A binder for this site on a porin family protein from Spongiibacter had to face two kinds of chemistry: a greasy stretch of strands and helix, and a patch of acidic side chains beyond it. The effects described here, structures and outcomes alike, were computed and have not been checked by experiment.

The target sequence was: MLRKSLLVASIAFASLGVHAEQLYLGVSVGQATYEDDGMADVDESTGFSMILGYQASPNFALEAAYVDFGSADFEHDLVTGEVEASTIALSGRVIAPLGEKASVYARVGMHKWDGEGTVHAFGSRDYEGNGMLYGAGFSFKPGQSIEFGLEFTKYEDVDVDTVNAAIRFLF

The starting minibinder, 72 residues long, was: SEELEEELEEDLKELMRLIKEFMEVLTLALENPEPKGQYAPELIALLLLIVYVIVRRRRRRRKRRKEEEEEQ

The binder's first helix touched the target's Leu25 and Phe169. Its second ran from the target's Phe13 and Phe171, across Met50 and Tyr66, to the acids Glu84, Asp114, Glu116 and Asp126. All edits were made to the binder.

The first mutant changed lysine 36 to arginine and arginine 59 to leucine. Lys36 had hydrogen-bonded to the target's Ser145 and rested on Phe171, while Arg59 had no lasting contact. As a variant of the running best, this was predicted to be a weaker binder. It could not be placed reliably, so the contacts offered no explanation.

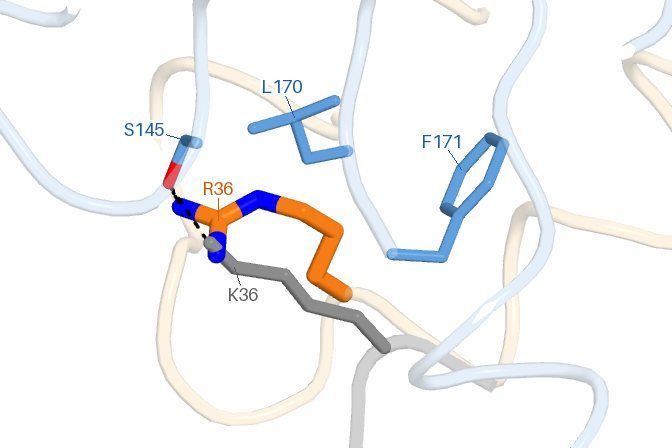
Lysine 36 to arginine, with the old side chain gray, the new one orange and the target's Ser145, Leu170 and Phe171 blue. Throughout, dashed lines are the polar contacts of just the one model drawn; only those that persist from model to model count as bonds in the text.

Next came phenylalanine 22 to tyrosine and glutamate 69 to arginine. Phe22 had lain against the target's Leu25, and Glu69 had touched Gly123 and hydrogen-bonded to Ser124. With both edits, predicted affinity fell steeply, and no dependable pose emerged. A hydroxyl beside leucine or the loss of a hydrogen-bond acceptor could each have been costly.

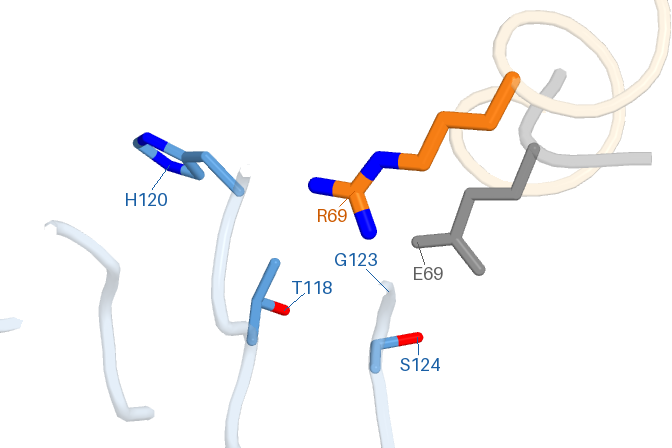
Glutamate 69 to arginine, near the target's Gly123 and Ser124.

Another mutant paired isoleucine 50 to phenylalanine with arginine 58 to threonine. Ile50 had touched the target's Met50, while Arg58 had formed salt bridges with Glu84 and Asp114 and a hydrogen bond to Ser86. Together, the edits appeared to disfavor predicted binding strongly. The placement was uncertain, but short, neutral threonine could hardly replace those salt bridges.

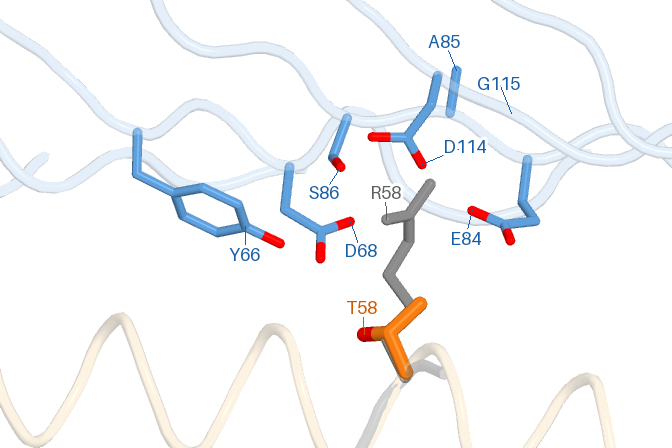
Arginine 58 to threonine, overlaid on the earlier pose beside the target's Glu84, Ser86 and Asp114.

Arginine 58 to lysine was then combined with lysine 66 to arginine. Arg58 had the contacts just described, and Lys66 had paired with the target's Asp126. Relative to the running best, the exchange strengthened the modelled association, and both edits were carried forward. Lys58 now paired with the target's Asp68, while Arg66 found no regular partner. Both positions stayed positive, but the contacts did not explain the gain.

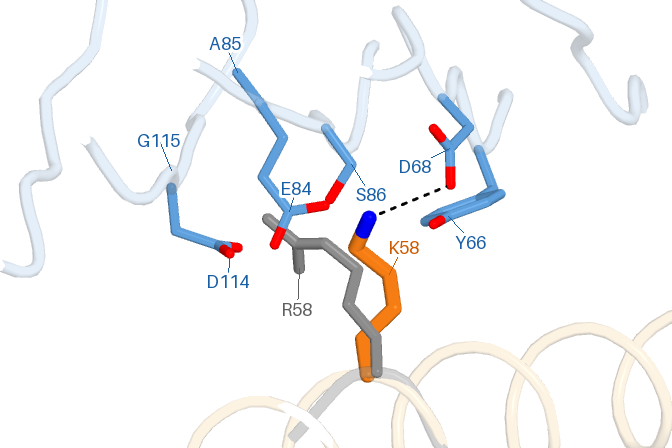
Arginine 58 to lysine, among the target's Asp68, Glu84 and Asp114.

The following mutant changed phenylalanine 22 to lysine and glutamate 42 to alanine. Phe22 had covered the target's Leu25, and Glu42 had paired with Arg3 and touched Leu6. With these edits, the target was expected to be held far more weakly. No trustworthy pose was found. Putting a charge against leucine and removing a salt bridge were both plausible causes.

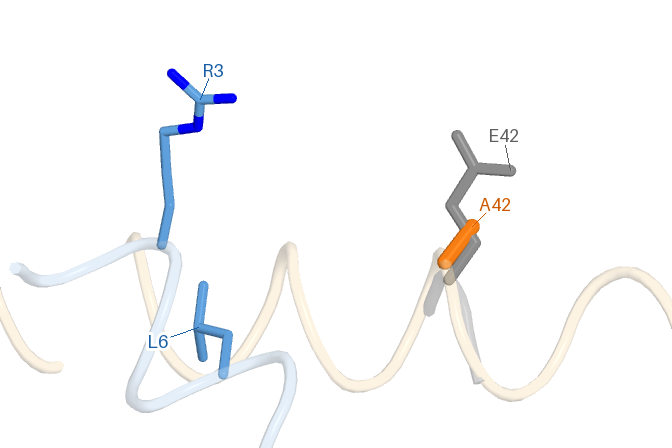
Glutamate 42 to alanine, by the target's Arg3 and Leu6.

Alanine 40 to tyrosine came with glutamate 42 to tryptophan. Ala40 had sat against the target's Phe171, and Glu42 against Arg3 and Leu6. This variant was a weaker binder in the model. Tyr40 added hydrogen bonds to the backbone of the target's Ala20 and Leu23, and Trp42 lay on Leu2 and Leu6. However, the Arg3 salt bridge disappeared, the binder's Lys36 traded Ser145 for the Phe171 backbone, and its Val51 and Ile54 left the target's Met50. The bulky rings may have shifted the helix.

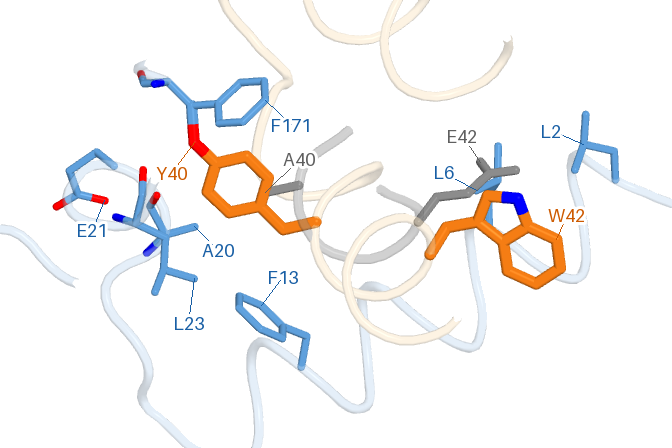
Alanine 40 to tyrosine and glutamate 42 to tryptophan, with the target's Leu2, Leu6, Ala20, Leu23 and Phe171.

One mutant combined alanine 40 to lysine, isoleucine 54 to asparagine and glutamate 69 to leucine. Ala40 had touched the target's Phe171, Ile54 had nestled among Phe48, Met50 and Tyr66, and Glu69 had bonded to Ser124. Computed affinity dropped sharply, leaving the pose unresolved. Each edit plausibly mismatched its surroundings, making a greasy contact polar or a polar contact greasy.

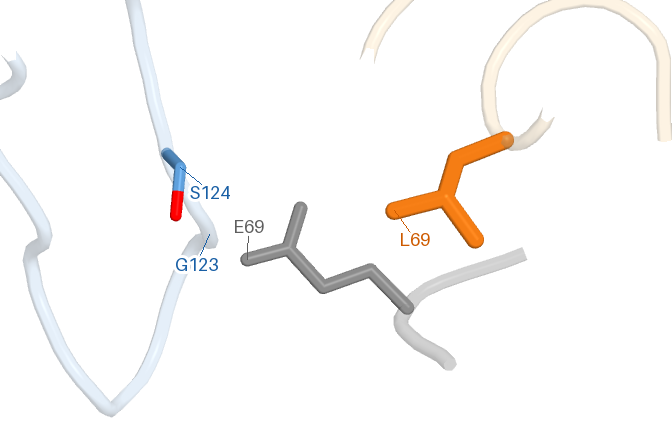
Glutamate 69 to leucine, overlaid on the earlier pose near the target's Gly123 and Ser124.

Leucine 26 to methionine was tried with lysine 36 to aspartate. Leu26 had leaned on the target's Phe169, and Lys36 had reached Ser145 and Phe171. The pair appeared highly unfavorable to modelled binding, and gave no credible placement. Aspartate lacks lysine's reach and reverses its charge, though the methionine could also have contributed.

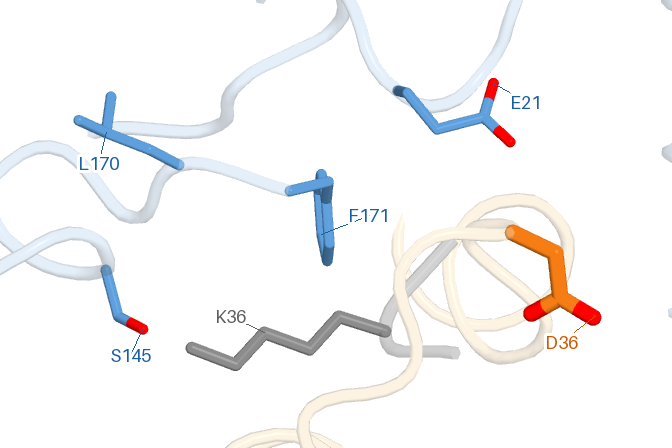
Lysine 36 to aspartate, overlaid on the earlier pose by the target's Ser145 and Phe171.

Then came isoleucine 54 to methionine and glutamate 69 to threonine. Ile54 had fitted against the target's Phe48, Met50 and Tyr66, and Glu69 had bonded to the side chain and backbone of Ser124. Against the running best, the predicted association was greatly weakened, with no settled pose. Threonine may have been too short, or flexible methionine a poorer fit than branched isoleucine.

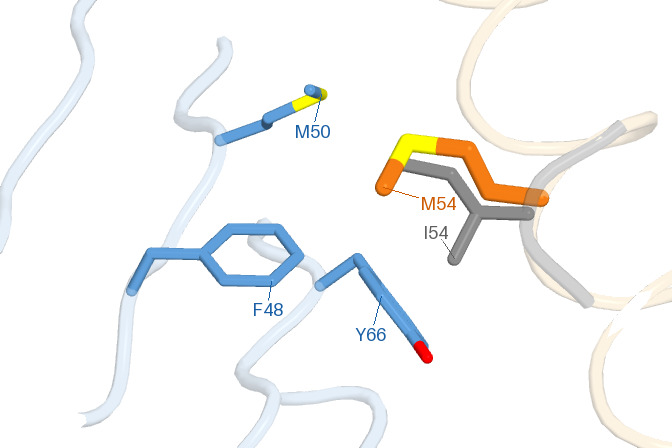
Isoleucine 54 to methionine, among the target's Phe48, Met50 and Tyr66.

The next mutant changed glycine 37 to arginine and leucine 47 to glutamine. Gly37 had only grazed the target's Ala20 and Phe171, and Leu47 had rested on Met50. With these edits, the target was predicted to be held much more tightly, and both were kept. Arg37 lay against the target's Ala20 and Glu21. Gln47 still touched the target's Met50 and added hydrogen bonds to the backbone of Gly26 and Ile51, although the binder's Leu43 left Leu25 and its Ile54 left Met50. Glycine has no side chain to shield the backbone, so the target's Gly26 probably offered an amide a polar foothold in a greasy surface. The edits' separate shares remained unknown.

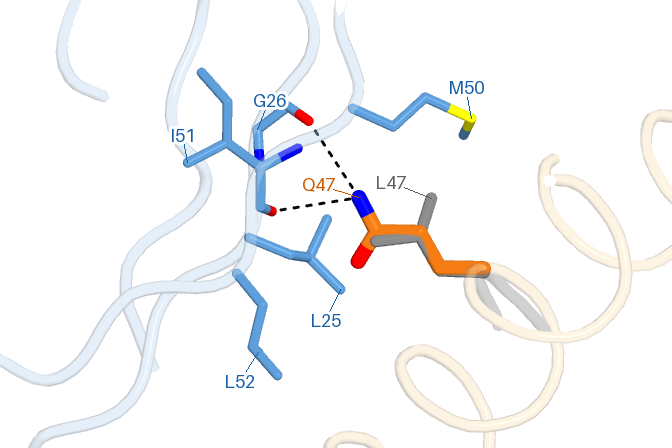
Leucine 47 to glutamine, beside the target's Gly26, Met50 and Ile51.

Lysine 36 to asparagine accompanied arginine 62 to asparagine. Lys36 had contacted the target's Ser145 and Phe171, while Arg62 had bridged Glu84 and Asp114 and lain along Gly115 and Glu116. The variant was computed to be a weaker binder. Both asparagines merely brushed the target, presumably for lack of length and charge. A new salt bridge from the binder's Arg61 to the target's Glu84 apparently did not compensate.

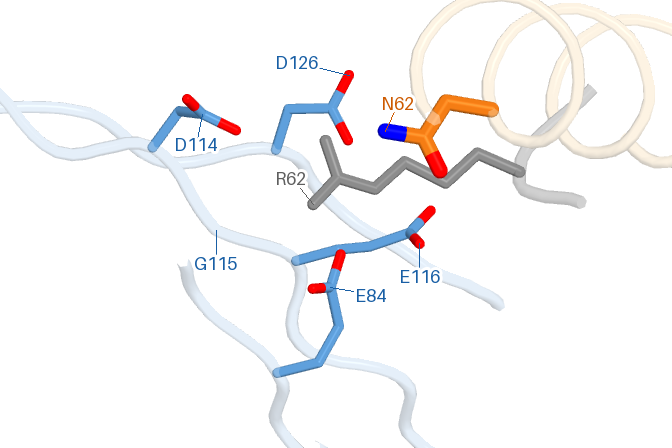
Arginine 62 to asparagine, facing the target's Glu84, Asp114 and Glu116.

Glutamate 42 to phenylalanine was paired with glutamate 69 to aspartate. Glu42 had touched the target's Leu6, and Glu69 had contacted Gly123 and Ser124. When the binder carried both, its expected affinity fell. Phe42 gained no partner beyond Leu6. Asp69 kept the bond to the Ser124 backbone but lost the serine side chain and Gly123, suggesting that the same charge on a shorter arm was insufficient.

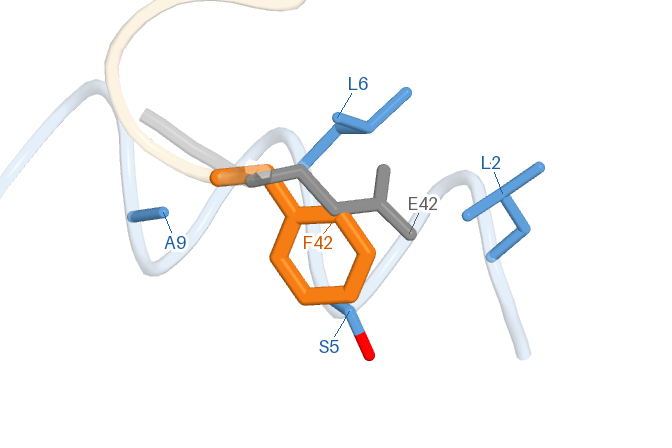
Glutamate 42 to phenylalanine, near the target's Leu2 and Leu6.

A further mutant changed leucine 43 to tyrosine and lysine 58 to methionine. Leu43 had touched the target's Phe171, and Lys58 had paired with Asp68 and Glu84. Taken together, these appeared to disfavor predicted binding heavily, and the pose was indeterminate. Methionine offered length without charge, and the tyrosine may have crowded its neighbors.

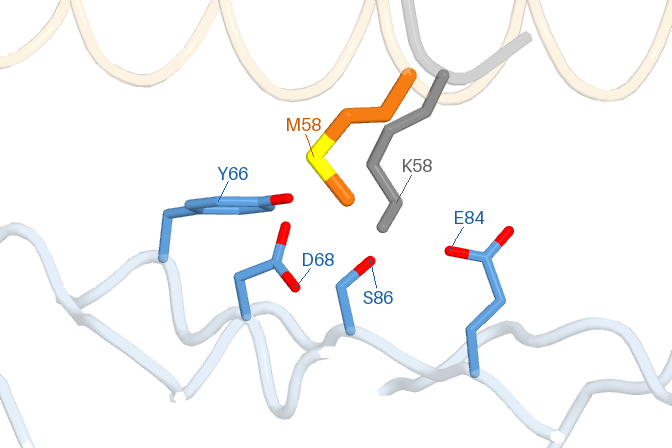
Lysine 58 to methionine, overlaid on the earlier pose by the target's Asp68 and Glu84.

Alanine 45 to threonine, isoleucine 50 to methionine and lysine 58 to arginine came together. Ala45 had touched the target's Leu6, Ile50 its Met50, and Lys58 its Asp68 and Glu84. Relative to the running best, they strengthened the predicted association, and all were retained. Thr45 skimmed the target's Ala9, and the new methionine kept the contact with the target's Met50. Arg58 bridged Glu84 and Asp114 and hydrogen-bonded to Ser86 and the Asp114 backbone. That network may have helped, but the reverse edit had also been part of a gain, so arginine was not clearly superior to lysine.

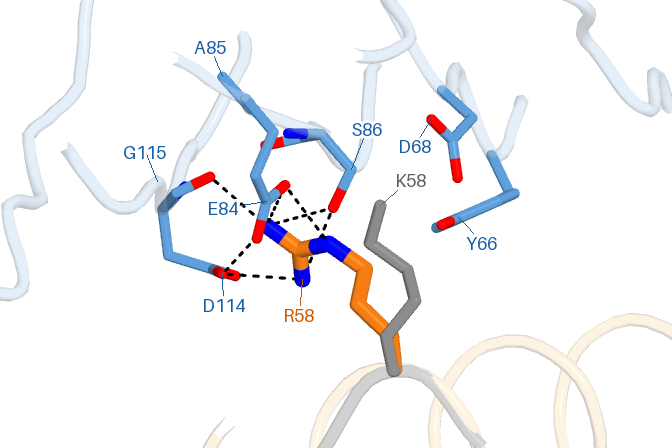
Lysine 58 to arginine, among the target's Asp68, Glu84, Ser86 and Asp114.

Another mutant combined leucine 30 to isoleucine, tyrosine 39 to phenylalanine and arginine 66 to tyrosine. Leu30 had touched the target's Ile146, Tyr39 had grazed Phe171, and Arg66 by now bridged Glu116 and Asp126 and lay on Ser124. With these edits, the modelled hold on the target was weaker. Phe39 still grazed Phe171, and the binder's Arg65 gained a hydrogen bond to Thr118, but the new residues at 30 and 66 lost touch, which likely explained the decline.

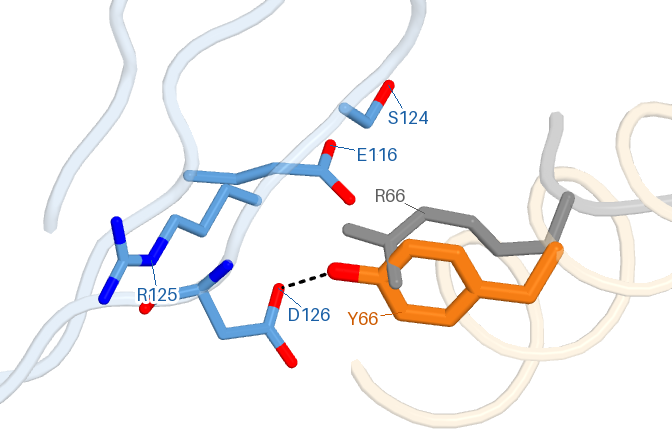
Arginine 66 to tyrosine, near the target's Glu116, Ser124 and Asp126.

Glutamate 21 to isoleucine was joined by arginine 66 to valine. The binder's Glu21 had no regular partner, whereas Arg66 had engaged the target's Glu116, Ser124 and Asp126. This variant was predicted to bind more weakly. Ile21 scarcely reached the target's Leu2, the binder's Lys36 picked up Phe171, and Val66 made no lasting contact. The missing salt bridges were again a likely cause.

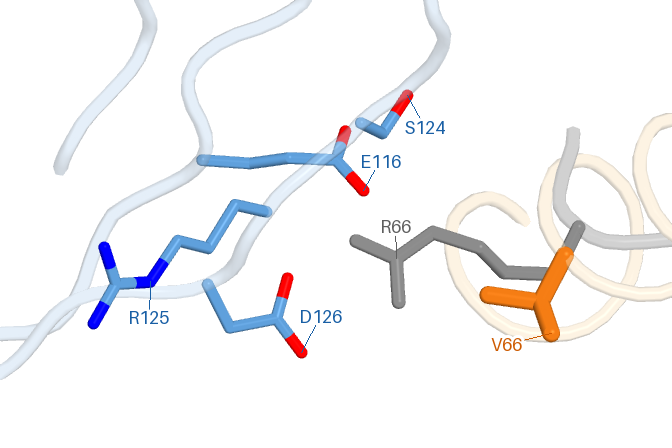
Arginine 66 to valine, near the target's Glu116, Ser124 and Asp126.

Proline 41 to alanine, glutamine 47 to proline and methionine 50 to tyrosine followed. Pro41 had sat against the target's Leu6, Ala9 and Phe13, Gln47 had bonded to Gly26 and Ile51, and both Gln47 and the binder's methionine had touched the target's Met50. Predicted affinity plunged, and no reliable pose remained. Proline at 47 removed the bonding amide and could have kinked the helix, though the other edits were not cleared.

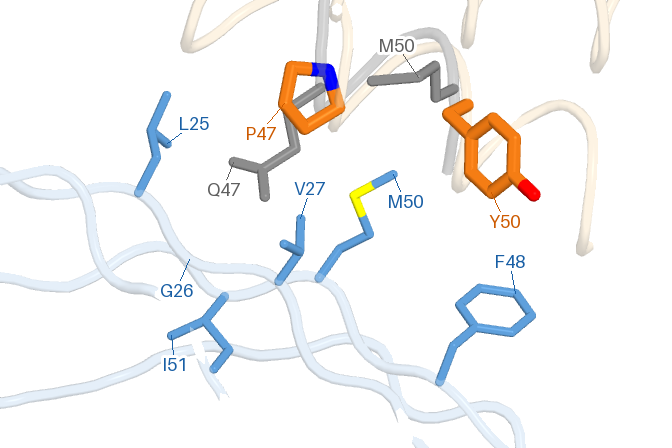
Glutamine 47 to proline and methionine 50 to tyrosine, by the target's Gly26, Met50 and Ile51.

Lysine 20 to arginine was tested with arginine 66 to lysine. Lys20 had no persistent contact, and Arg66 had engaged the target's Glu116, Ser124 and Asp126. The pair appeared roughly neutral for predicted binding and was not adopted. Arg20 stayed unengaged, while Lys66 kept both salt bridges and hydrogen-bonded to Ser124, suggesting that either long, positive side chain could serve.

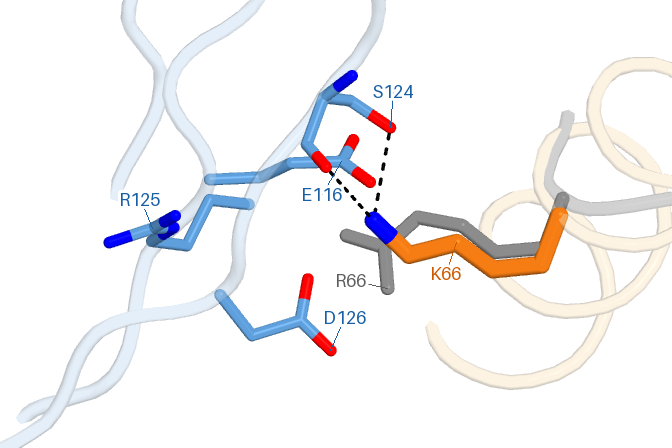
Arginine 66 to lysine, with the target's Glu116, Ser124 and Asp126.

The best design overall carried glycine 37 to arginine, alanine 45 to threonine, leucine 47 to glutamine, isoleucine 50 to methionine and lysine 66 to arginine, with position 58 back at arginine. It was predicted to bind far better than the start, through a confidently modelled interface.

Its sequence was: SEELEEELEEDLKELMRLIKEFMEVLTLALENPEPKRQYAPELITLQLLMVYVIVRRRRRRRKRRREEEEEQ

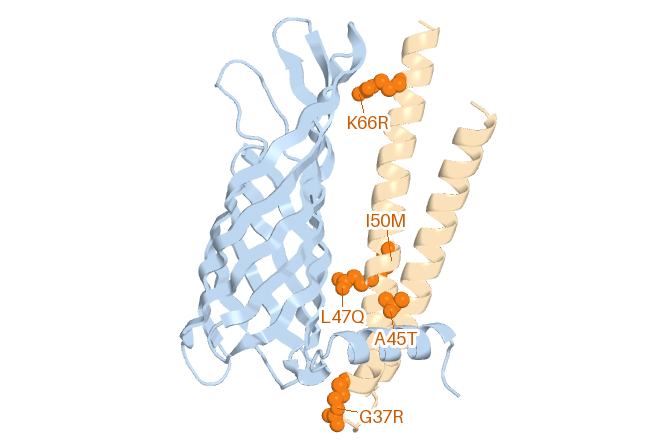
The final complex, with the target pale blue, the binder pale orange and the side chains that differ from the start as orange spheres.

Because edits always came in groups, the preference at any single position remained an inference. On the greasy surface, the predictions favored hydrophobic binder residues: Phe22, Leu26 and Leu30 on the target's Leu25, Phe169 and Ile146; Ala40 and Leu43 on Phe171; Pro41 and Ile44 on Phe13; and positions 50, 51, 54 and 55 over Phe48, Met50 and Tyr66. The largest gain paired an amide at 47, bonding to the target's backbone, with arginine at 37 against Ala20.

At the acidic patch, the predictions favored long, positive side chains, with arginine or lysine at 58 and 66 and arginine at 62. They also favored keeping Lys36 for the target's Ser145 and Glu69 for its Ser124. They argued against neutral residues facing the acids, shortened hydrogen-bonding side chains, new aromatic rings at 40, 42, 43 or 50, polar replacements at 22 or 54, and proline at 47.